# Shaping an antibody interface against a HIT domain protein

The target is a HIT (histidine triad) domain-containing protein from Pseudomonadota. Its site combines a helical stretch, a histidine-bearing pocket and a long loop rich in proline and tryptophan. The binder is an antibody Fv. All structures and outcomes here come from computer predictions assessed at the interface, not from measurements.

Target sequence: MSPSAWSLHPTLEKDTISIGDLPLSRVLVIKDANYPWLLLVPRRPDAVEIIDLNEIEQAQLTTEINRVARALKEITKPDKLNIAALGNVVPQLHVHIIARRTTDAAWPRPVWGAVPPLAHDPQEVEAFIAALRRKIWLS

Starting antibody: VH: EVQLVQSGAEVKKPGASVKVSCKASGYTFTDNAMHWVRQAPGQGLEWIGGIAPYTGRRVYRRKFQGRVTMTADTSTSTVYMELSSLRSEDTAVYYCARWDPIQPLDVWGQGTLVTVSS VL: DVQVTQSPSSLSASVGDRVTITCRSSQSLFMILLPNRLSWYLHKPGKAPQLLIYEGSSRFSGVPDRFSGSGSGTDFTLTISSLQPEDFATYYCMQSYMSPLTFGQGTKVEIK

The two are predicted to dock like this:
């Protein structure tokens, strides 16, 4: 299977803003202004579980999670990060990386469905994406 | 049994404010957000906004931004909605409704009629 | 904003009739973690609204099985398989995919 045969699941594409590609994963921002919330989607055709990746790919995914998580932490200075993979609705493998604060809309619970998603201010999300790109790809 | 009990009907003049209460019982108050929905005479249901009681985080529909304030008192398990600068168009029945992640607006208060007339 | 549009605005039917109400969304209501963010409510004058259907097709606890929801993505249907006298009400769909929450304009069901 080659990366060129891979495509992003339509629901993931609809609900995110793509911000760039790492060697394995596409990096995306979730369209919900309630939380600084990223996805990593390995560009491996037919991958639905982490264990569908071979050892080299799993190591690369961990490296990419760490890089993106460090960038998010530095930019947003959260109280906690939440990192999870949940595929019951969208089975294409994707990893959430979420900056949490004790004052956010869902604390202390997971963010899933806690409040309705809120549209981003276009200028604020553009600035956030620019900061992420600089930390992830230019540093 | 989960219940939401709202304060009684209000009659107000244009330009005044109204504060409607919604007391929750039968569940852990801070586990769920609370939303407000109104229905003007002859109209459909209109969402106003919501509050997450644990954090106090609020979101309001744009048309109400600047005129509505939602607060929560965790000691009494009560959410309040205050609407200021009332106009005749604000005459409506105001409902509180509990947000659940899977079953949105699953439990509703009985409604509070707010009448705005000179 | 995500809009939902109901059809019809009103209808008249007899007890025992099958009634169908449709709700169309301006965009797909699937979320990454929560399917079909479409709910149906029943509202009678002087009463609180009541949740009937959530996630497009799941029946809320205590709702009679004559009420069913179907559809996915953008097109949803509420069906009452055998209309009863107590089903006279206005029915609303609501999307919870994104703030602001929006309701359909309502469908008034009148019993002949």
């Amino acid at each position: 299977m080659s990366p060129s045969a891979w495509s992003l699941h339509p629901t993931l594409e609809k609900d995110t803003i793509s911000i760039g590609d790492l060697p394995l994963s596409r990096v995306l921002v979730i369209k919900d202004a309630n939380y600084p919330w990223l996805l990593l989607v390995p560009r491996r055709p037919d991958a639905v579980e982490i264990i569908d990746l071979n050892e080299i790919e799993q190591a690369q995914l961990t490296t990419e999670i760490n890089r993106v998580a460090r960038a998010l932490k530095e930019i947003t200075k959260p109280d906690k990060l939440n990192i999870a993979a949940l595929g019951n609705v969208v089975p294409q493998l994707h990893v959430h990386i979420i900056a949490r604060r004790t004052t956010d809309a869902a604390w202390p619970r997971p963010v899933w469905g806690a409040v309705p998603p809120l549209a981003h201010d276009p200028q604020e999300v553009e600035a956030f994406i620019a900061a992420l790109r600089r930390k992830i790809w230019l540093s | 049994e989960v219940q939401l009990v709202q304060s009684g009907a209000e009659v107000k003049k244009p330009g005044a404010s109204v504060k409607v209460s919604c007391k929750a019982s039968g569940y852990t108050f801070t586990d769920n957000a609370m939303h407000w929905v109104r229905q003007a005479p002859g109209q459909g249901l209109e969402w106003i906004g919501g509050i997450a009681p644990y954090t106090g985080r609020r979101v309001y529909r744009r048309k109400f931004q600047g005129r509505v304030t939602m607060t929560a008192d965790t000691s009494t398990s009560t959410v309040y909605m205050e609407l200021s600068s009332l106009r005749s168009e604000d005459t409506a029945v105001y409902y509180c409704a509990r947000w659940d992640p899977i079953q949105p607006l699953d439990v509703w208060g009985q409604g509070t009629l707010v009448t705005v007339s000179s | 904003d995500v809009q939902v549009t109901q059809s019809p605005s009103s209808l008249s039917a007899s007890v025992g009739d099958r009634v169908t109400i449709t709700c169309r969304s301006s965009q797909s209501l699937f979320m990454i973690l929560l399917p079909n963010r479409l709910s149906w409510y029943l509202h009678k004058p002087g009463k609180a609204p009541q949740l009937l259907i959530y996630e497009g097709s799941s029946r809320f606890s205590g709702v009679p099985d004559r009420f069913s929801g179907s559809g996915s993505g953008t097109d949803f249907t509420l069906t009452i398989s055998s209309l009863q006298p107590e089903d006279f009400a206005t029915y609303y769909c609501m999307q919870s995919y994104m703030s602001p929450l929006t309701f359909g304009q309502g469908t008034k069901v009148e019993i002949k």

Residues are numbered sequentially along each chain. Each variant is compared with the parent sequence, meaning the best design up to that point.

## The pocket and the neighboring loop

Light-chain L33, in CDR-L1, sits against target W37, L86, H96 and W112. Substituting a short acid, L33D, is predicted to weaken binding. No reliable pose emerges, but a plausible cost is trading hydrophobic contact for a poorly placed charge.

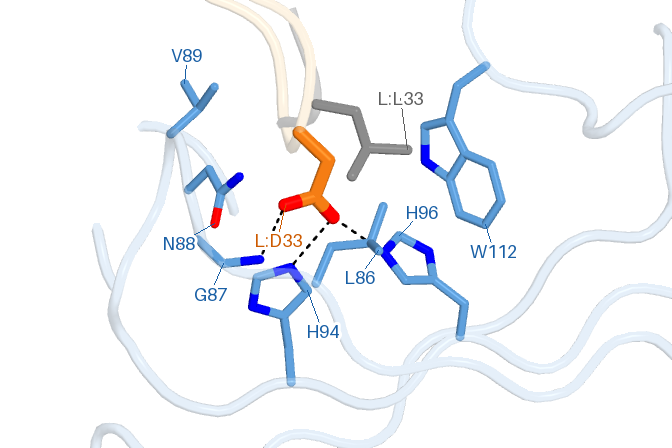
Light-chain L33D near target L86, H96 and W112, with the old side chain gray, the new one orange and target residues blue. Each close-up shows one of several predicted models, with close polar atoms joined by dashes; only those that persist from model to model count as bonds in the text.

Heavy-chain W99V shrinks a CDR-H3 residue that hydrogen-bonds to the backbone of target G113 and A114 and rests on V115 and P116. Predicted binding is sharply reduced, and the complex cannot be modelled with confidence. Valine has neither tryptophan's broad ring nor its side-chain hydrogen-bond donor, and both may matter here.

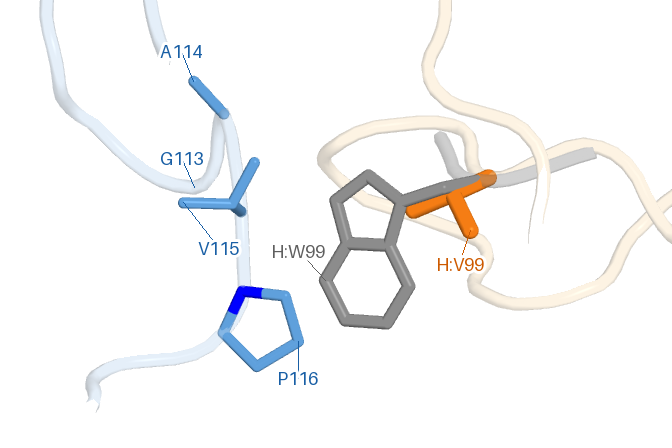
Heavy-chain W99V, overlaid on the parent's pose, with target G113, A114, V115 and P116.

In CDR-L1, light-chain I32 touches target L12, D15 and H94. I32Y is predicted to impair binding severely. The antibody's placement becomes uncertain, perhaps because the space between helix and pocket cannot take a tyrosine ring.

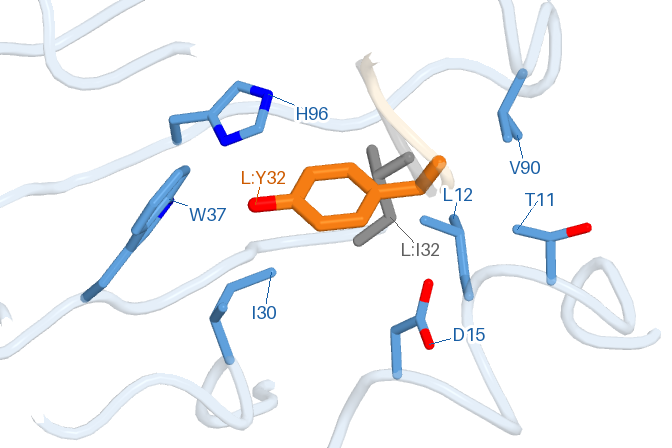
Light-chain I32Y among target L12, D15, I30 and V90.

Light-chain L33E puts a longer acid where leucine meets target W37, L86, H96 and W112. Predicted binding is improved, and this variant becomes the parent sequence. Glutamate keeps all of those contacts except W37 and adds hydrogen bonds to target H94, H96 and the G87 backbone, although heavy-chain T55 loses its bond to the target D104 backbone. One more methylene than aspartate probably lets the carboxylate reach these polar partners comfortably.

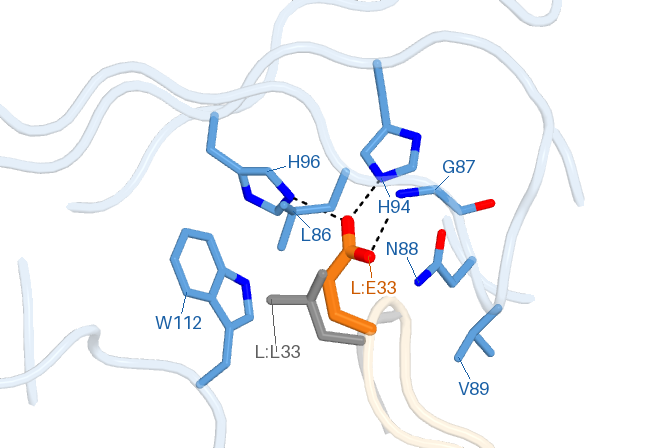
Light-chain L33E with target G87, H94, H96 and W112.

## Along the long loop and the helix

Heavy-chain Y54, in CDR-H2, lies against target W107 and P108. With Y54R, predicted binding is essentially unchanged, and the parent keeps tyrosine. Arginine retains only the P108 contact, which suggests that its long side chain is an adequate stand-in for the ring.

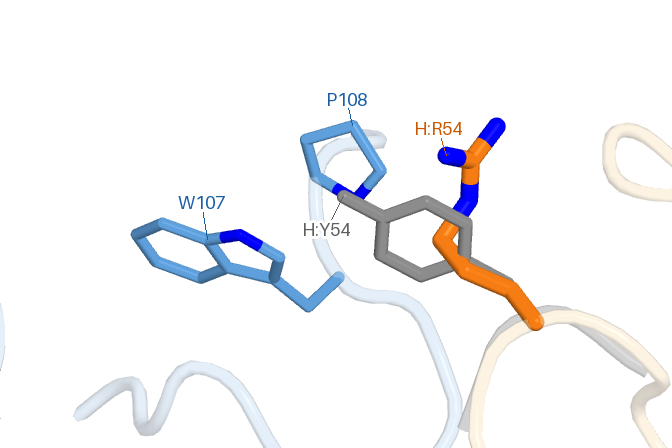
Heavy-chain Y54R beside target W107 and P108.

Heavy-chain P101Y replaces a CDR-H3 proline that touches target G113. The substitution is predicted to be harmful. Tyrosine still meets G113 but finds no new partner, while heavy-chain T55 loses contact with target T103. Proline's rigid backbone may help hold CDR-H3 in shape.

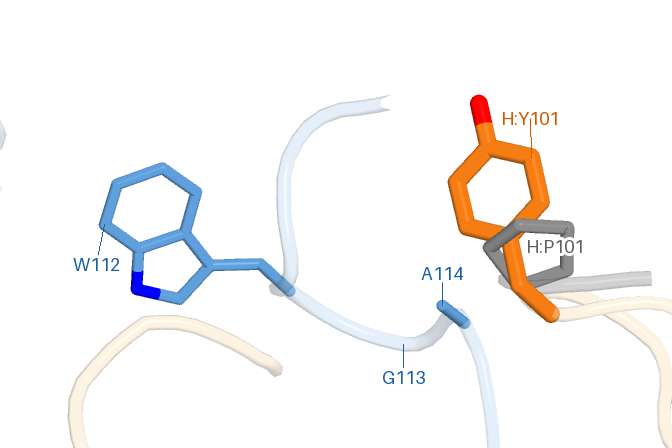
Heavy-chain P101Y next to target W112, G113 and A114.

From CDR-L3, light-chain Y97 hydrogen-bonds to target K14 and D15 and also leans on D15. Y97N is predicted to be harmless but brings no clear gain, so it is not carried forward. Asparagine only grazes target K14 and P117, while light-chain S99 picks up target L118. Either that contact compensates or the tyrosine's bonds contribute little.

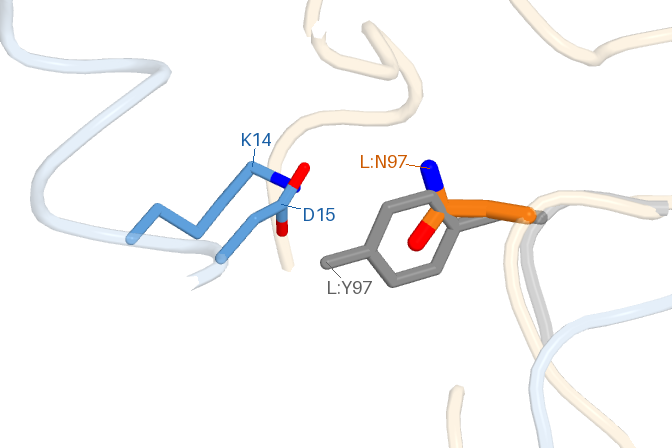
Light-chain Y97N facing target K14 and D15.

Heavy-chain Y54G removes the side chain that covers target W107 and P108. Predicted binding is reduced. Glycine makes no lasting contact, and heavy-chain D31 loses a backbone hydrogen bond to target R109. Together with the arginine variant, this suggests that the position needs some bulk, though not necessarily a ring.

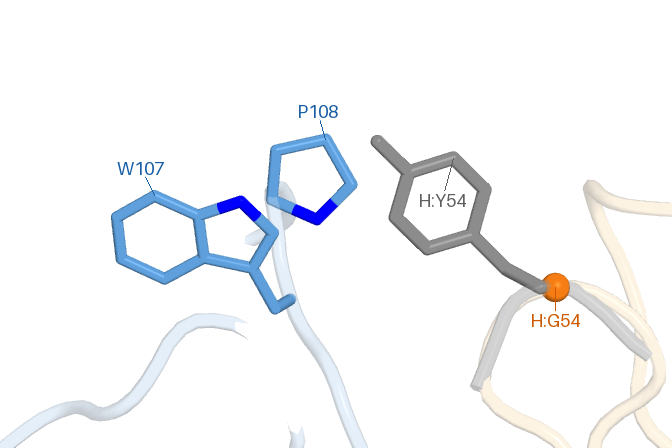
Heavy-chain Y54G with target W107 and P108.

## The pocket and the loop's prolines

Light-chain E33H exchanges the acid bonded to target G87, H94 and H96 for an imidazole. This is predicted to weaken binding. Histidine lies against target W37 and W112 without those hydrogen bonds, and its small ring apparently does not make up the difference.

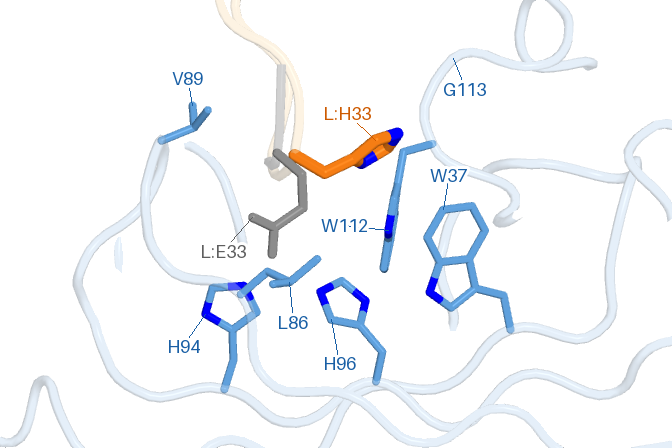
Light-chain E33H among target W37, H94, H96 and W112.

Nearby in CDR-L1, light-chain M31 rests on target P117. M31I greatly reduces predicted binding and leaves no trustworthy pose. Both residues are hydrophobic, so shape is the likely issue: isoleucine branches next to the backbone, whereas methionine is slender and flexible.

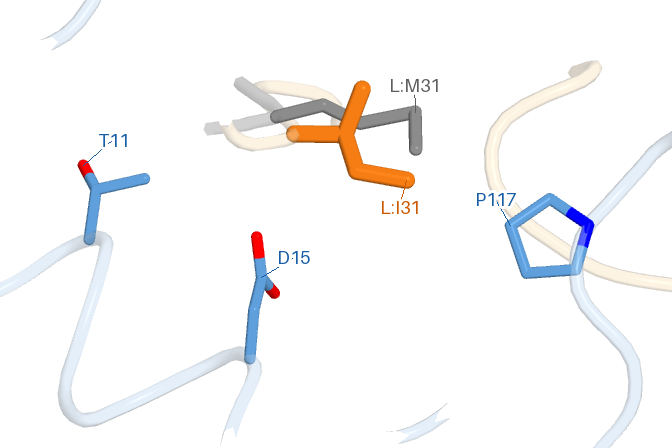
Light-chain M31I near target T11, D15 and P117.

Light-chain S99A removes a hydroxyl from a CDR-L3 residue whose backbone hydrogen-bonds to the backbone of target P117. The substitution is predicted to strengthen binding and joins L33E in the parent sequence. The backbone bond persists, and heavy-chain T55 regains its bond to target D104. The unchanged local contacts do not explain the gain.

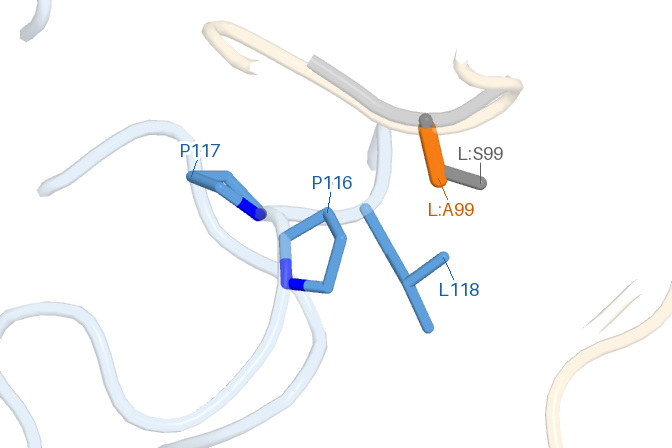
Light-chain S99A alongside target P116, P117 and L118.

On this new parent, heavy-chain Y54G again takes the ring away from target W107 and P108. It is predicted to impair binding here too. Glycine still has no stable partner, so the lost packing seems to matter in both backgrounds.

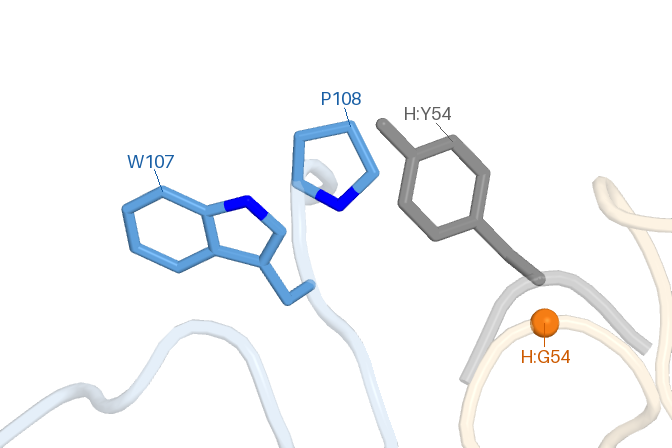
Heavy-chain Y54G in the updated parent, beside target W107 and P108.

Light-chain E33Y puts a large aromatic in place of the glutamate that bonds to target G87, H94 and H96. Predicted binding stays about level, and glutamate is retained. Tyrosine touches target W37 and W112, just as histidine does, so the contact partners alone do not explain their different outcomes. Its larger ring may pack well enough to offset the missing hydrogen bonds.

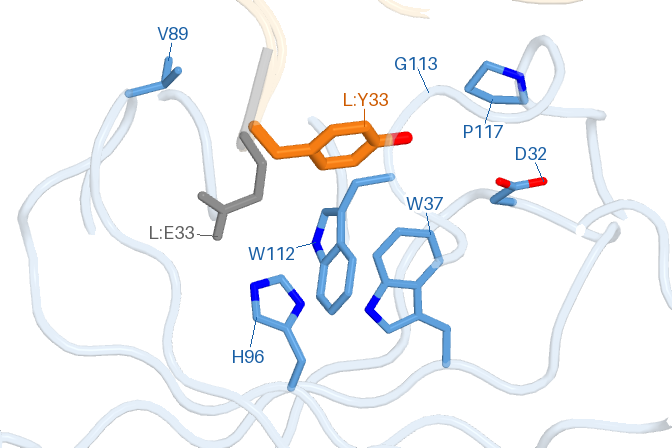
Light-chain E33Y with target W37, H96 and W112.

Light-chain M31Y brings an aromatic ring to the position where methionine meets target P117. The variant is predicted to bind far more weakly. Tyrosine keeps P117 and adds target D15. Its neighbor, light-chain I32, gains a backbone hydrogen bond to target D15 and contact with I30, but leaves H94. Like isoleucine, tyrosine may fit poorly in a space suited to a flexible chain, despite the added contacts.

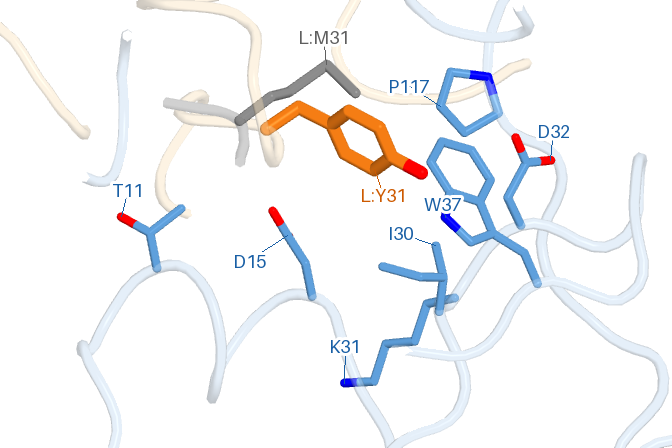
Light-chain M31Y among target D15, I30 and P117.

## The CDR-L1 and CDR-L3 surfaces

Light-chain P35G frees the CDR-L1 backbone at a proline that only brushes target V89. It is predicted to be helpful and is carried forward. Glycine makes equally little contact, but other residues adjust. Light-chain F30 gains target T11, light-chain I32 gains a backbone hydrogen bond to target D15, and heavy-chain T55 settles against target D104. Meanwhile, packing is lost between light-chain I32 and target H94, and between light-chain Y97 and target D15. The benefit is probably indirect, with a more flexible loop seating better on the helix.

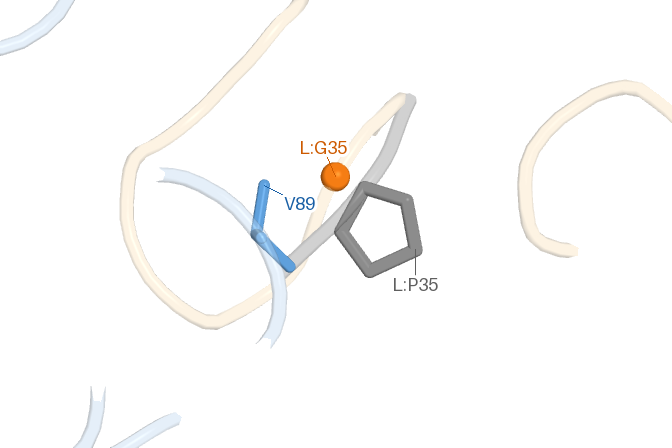
Light-chain P35G near target V89.

Light-chain E33D shortens the acid that bonds to target G87, H94 and H96. Predicted binding is reduced. Aspartate hydrogen-bonds to target H94, H96 and W112 but loses the G87 bond and the packing against H96, and heavy-chain T55 no longer rests on target D104. Since the charge is the same, reach is the likely difference.

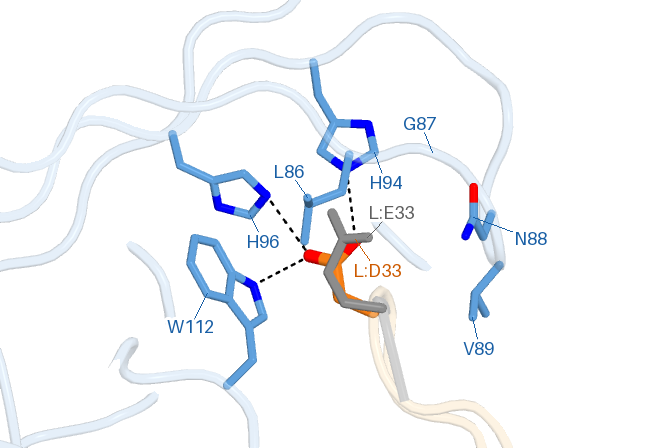
Light-chain E33D with target G87, H94, H96 and W112.

Light-chain L101V trims a CDR-L3 side chain that touches target P116. Predicted binding is improved, and the substitution is kept. Valine preserves that contact. However, heavy-chain W99 loses its bond to target A114 and its contact with V115, and heavy-chain T55 loses its packing against target D104. These changes do not account for the improvement.

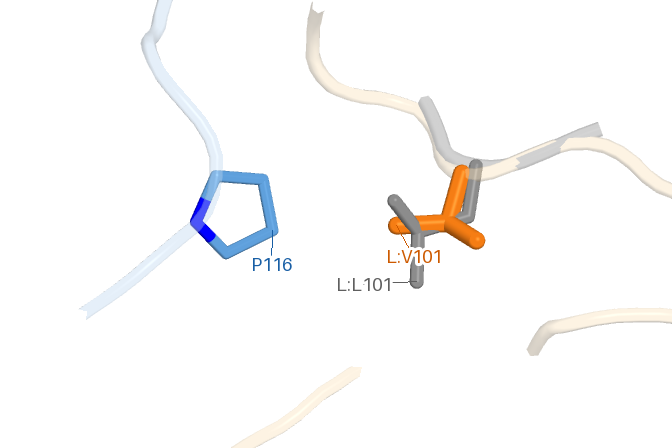
Light-chain L101V beside target P116.

## The interface as a whole

The best design carries light-chain L33E+P35G+S99A+L101V. Its predicted binding is greatly improved over the starting antibody, and its interface is modelled with confidence.

Final antibody: VH: EVQLVQSGAEVKKPGASVKVSCKASGYTFTDNAMHWVRQAPGQGLEWIGGIAPYTGRRVYRRKFQGRVTMTADTSTSTVYMELSSLRSEDTAVYYCARWDPIQPLDVWGQGTLVTVSS VL: DVQVTQSPSSLSASVGDRVTITCRSSQSLFMIELGNRLSWYLHKPGKAPQLLIYEGSSRFSGVPDRFSGSGSGTDFTLTISSLQPEDFATYYCMQSYMAPVTFGQGTKVEIK

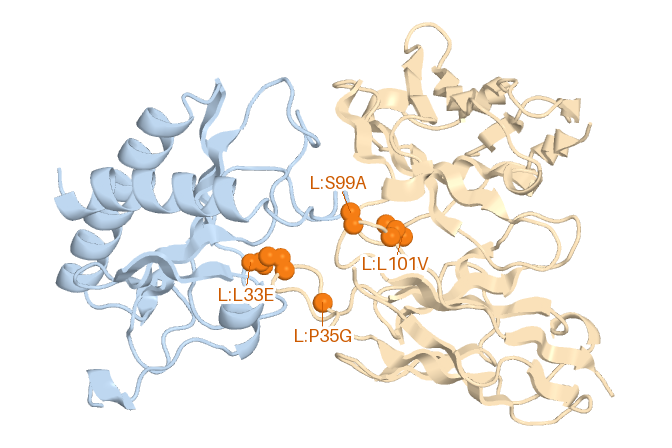
The final complex, with the target pale blue, the antibody pale orange and the side chains that differ from the start as orange spheres.

At the pocket, the predictions favor glutamate at light-chain 33, long enough to reach target G87 as well as H94 and H96. Tyrosine is a comparable alternative, whereas aspartate and histidine fare worse. Around it, they favor flexible methionine at light-chain 31, compact isoleucine at 32 and glycine at 35. Tyrosine at 31 or 32 and isoleucine at 31 carry large predicted penalties.

Along the target's long loop, the predictions favor tryptophan over valine at heavy-chain 99 and proline over tyrosine at heavy-chain 101. At heavy-chain 54, they favor a substantial side chain against target P108, with tyrosine or arginine accepted and glycine disfavored. In CDR-L3, small nonpolar residues are preferred near target P116 and P117, namely alanine at light-chain 99 and valine at 101, while light-chain 97 can give up its hydrogen bonds at little predicted cost.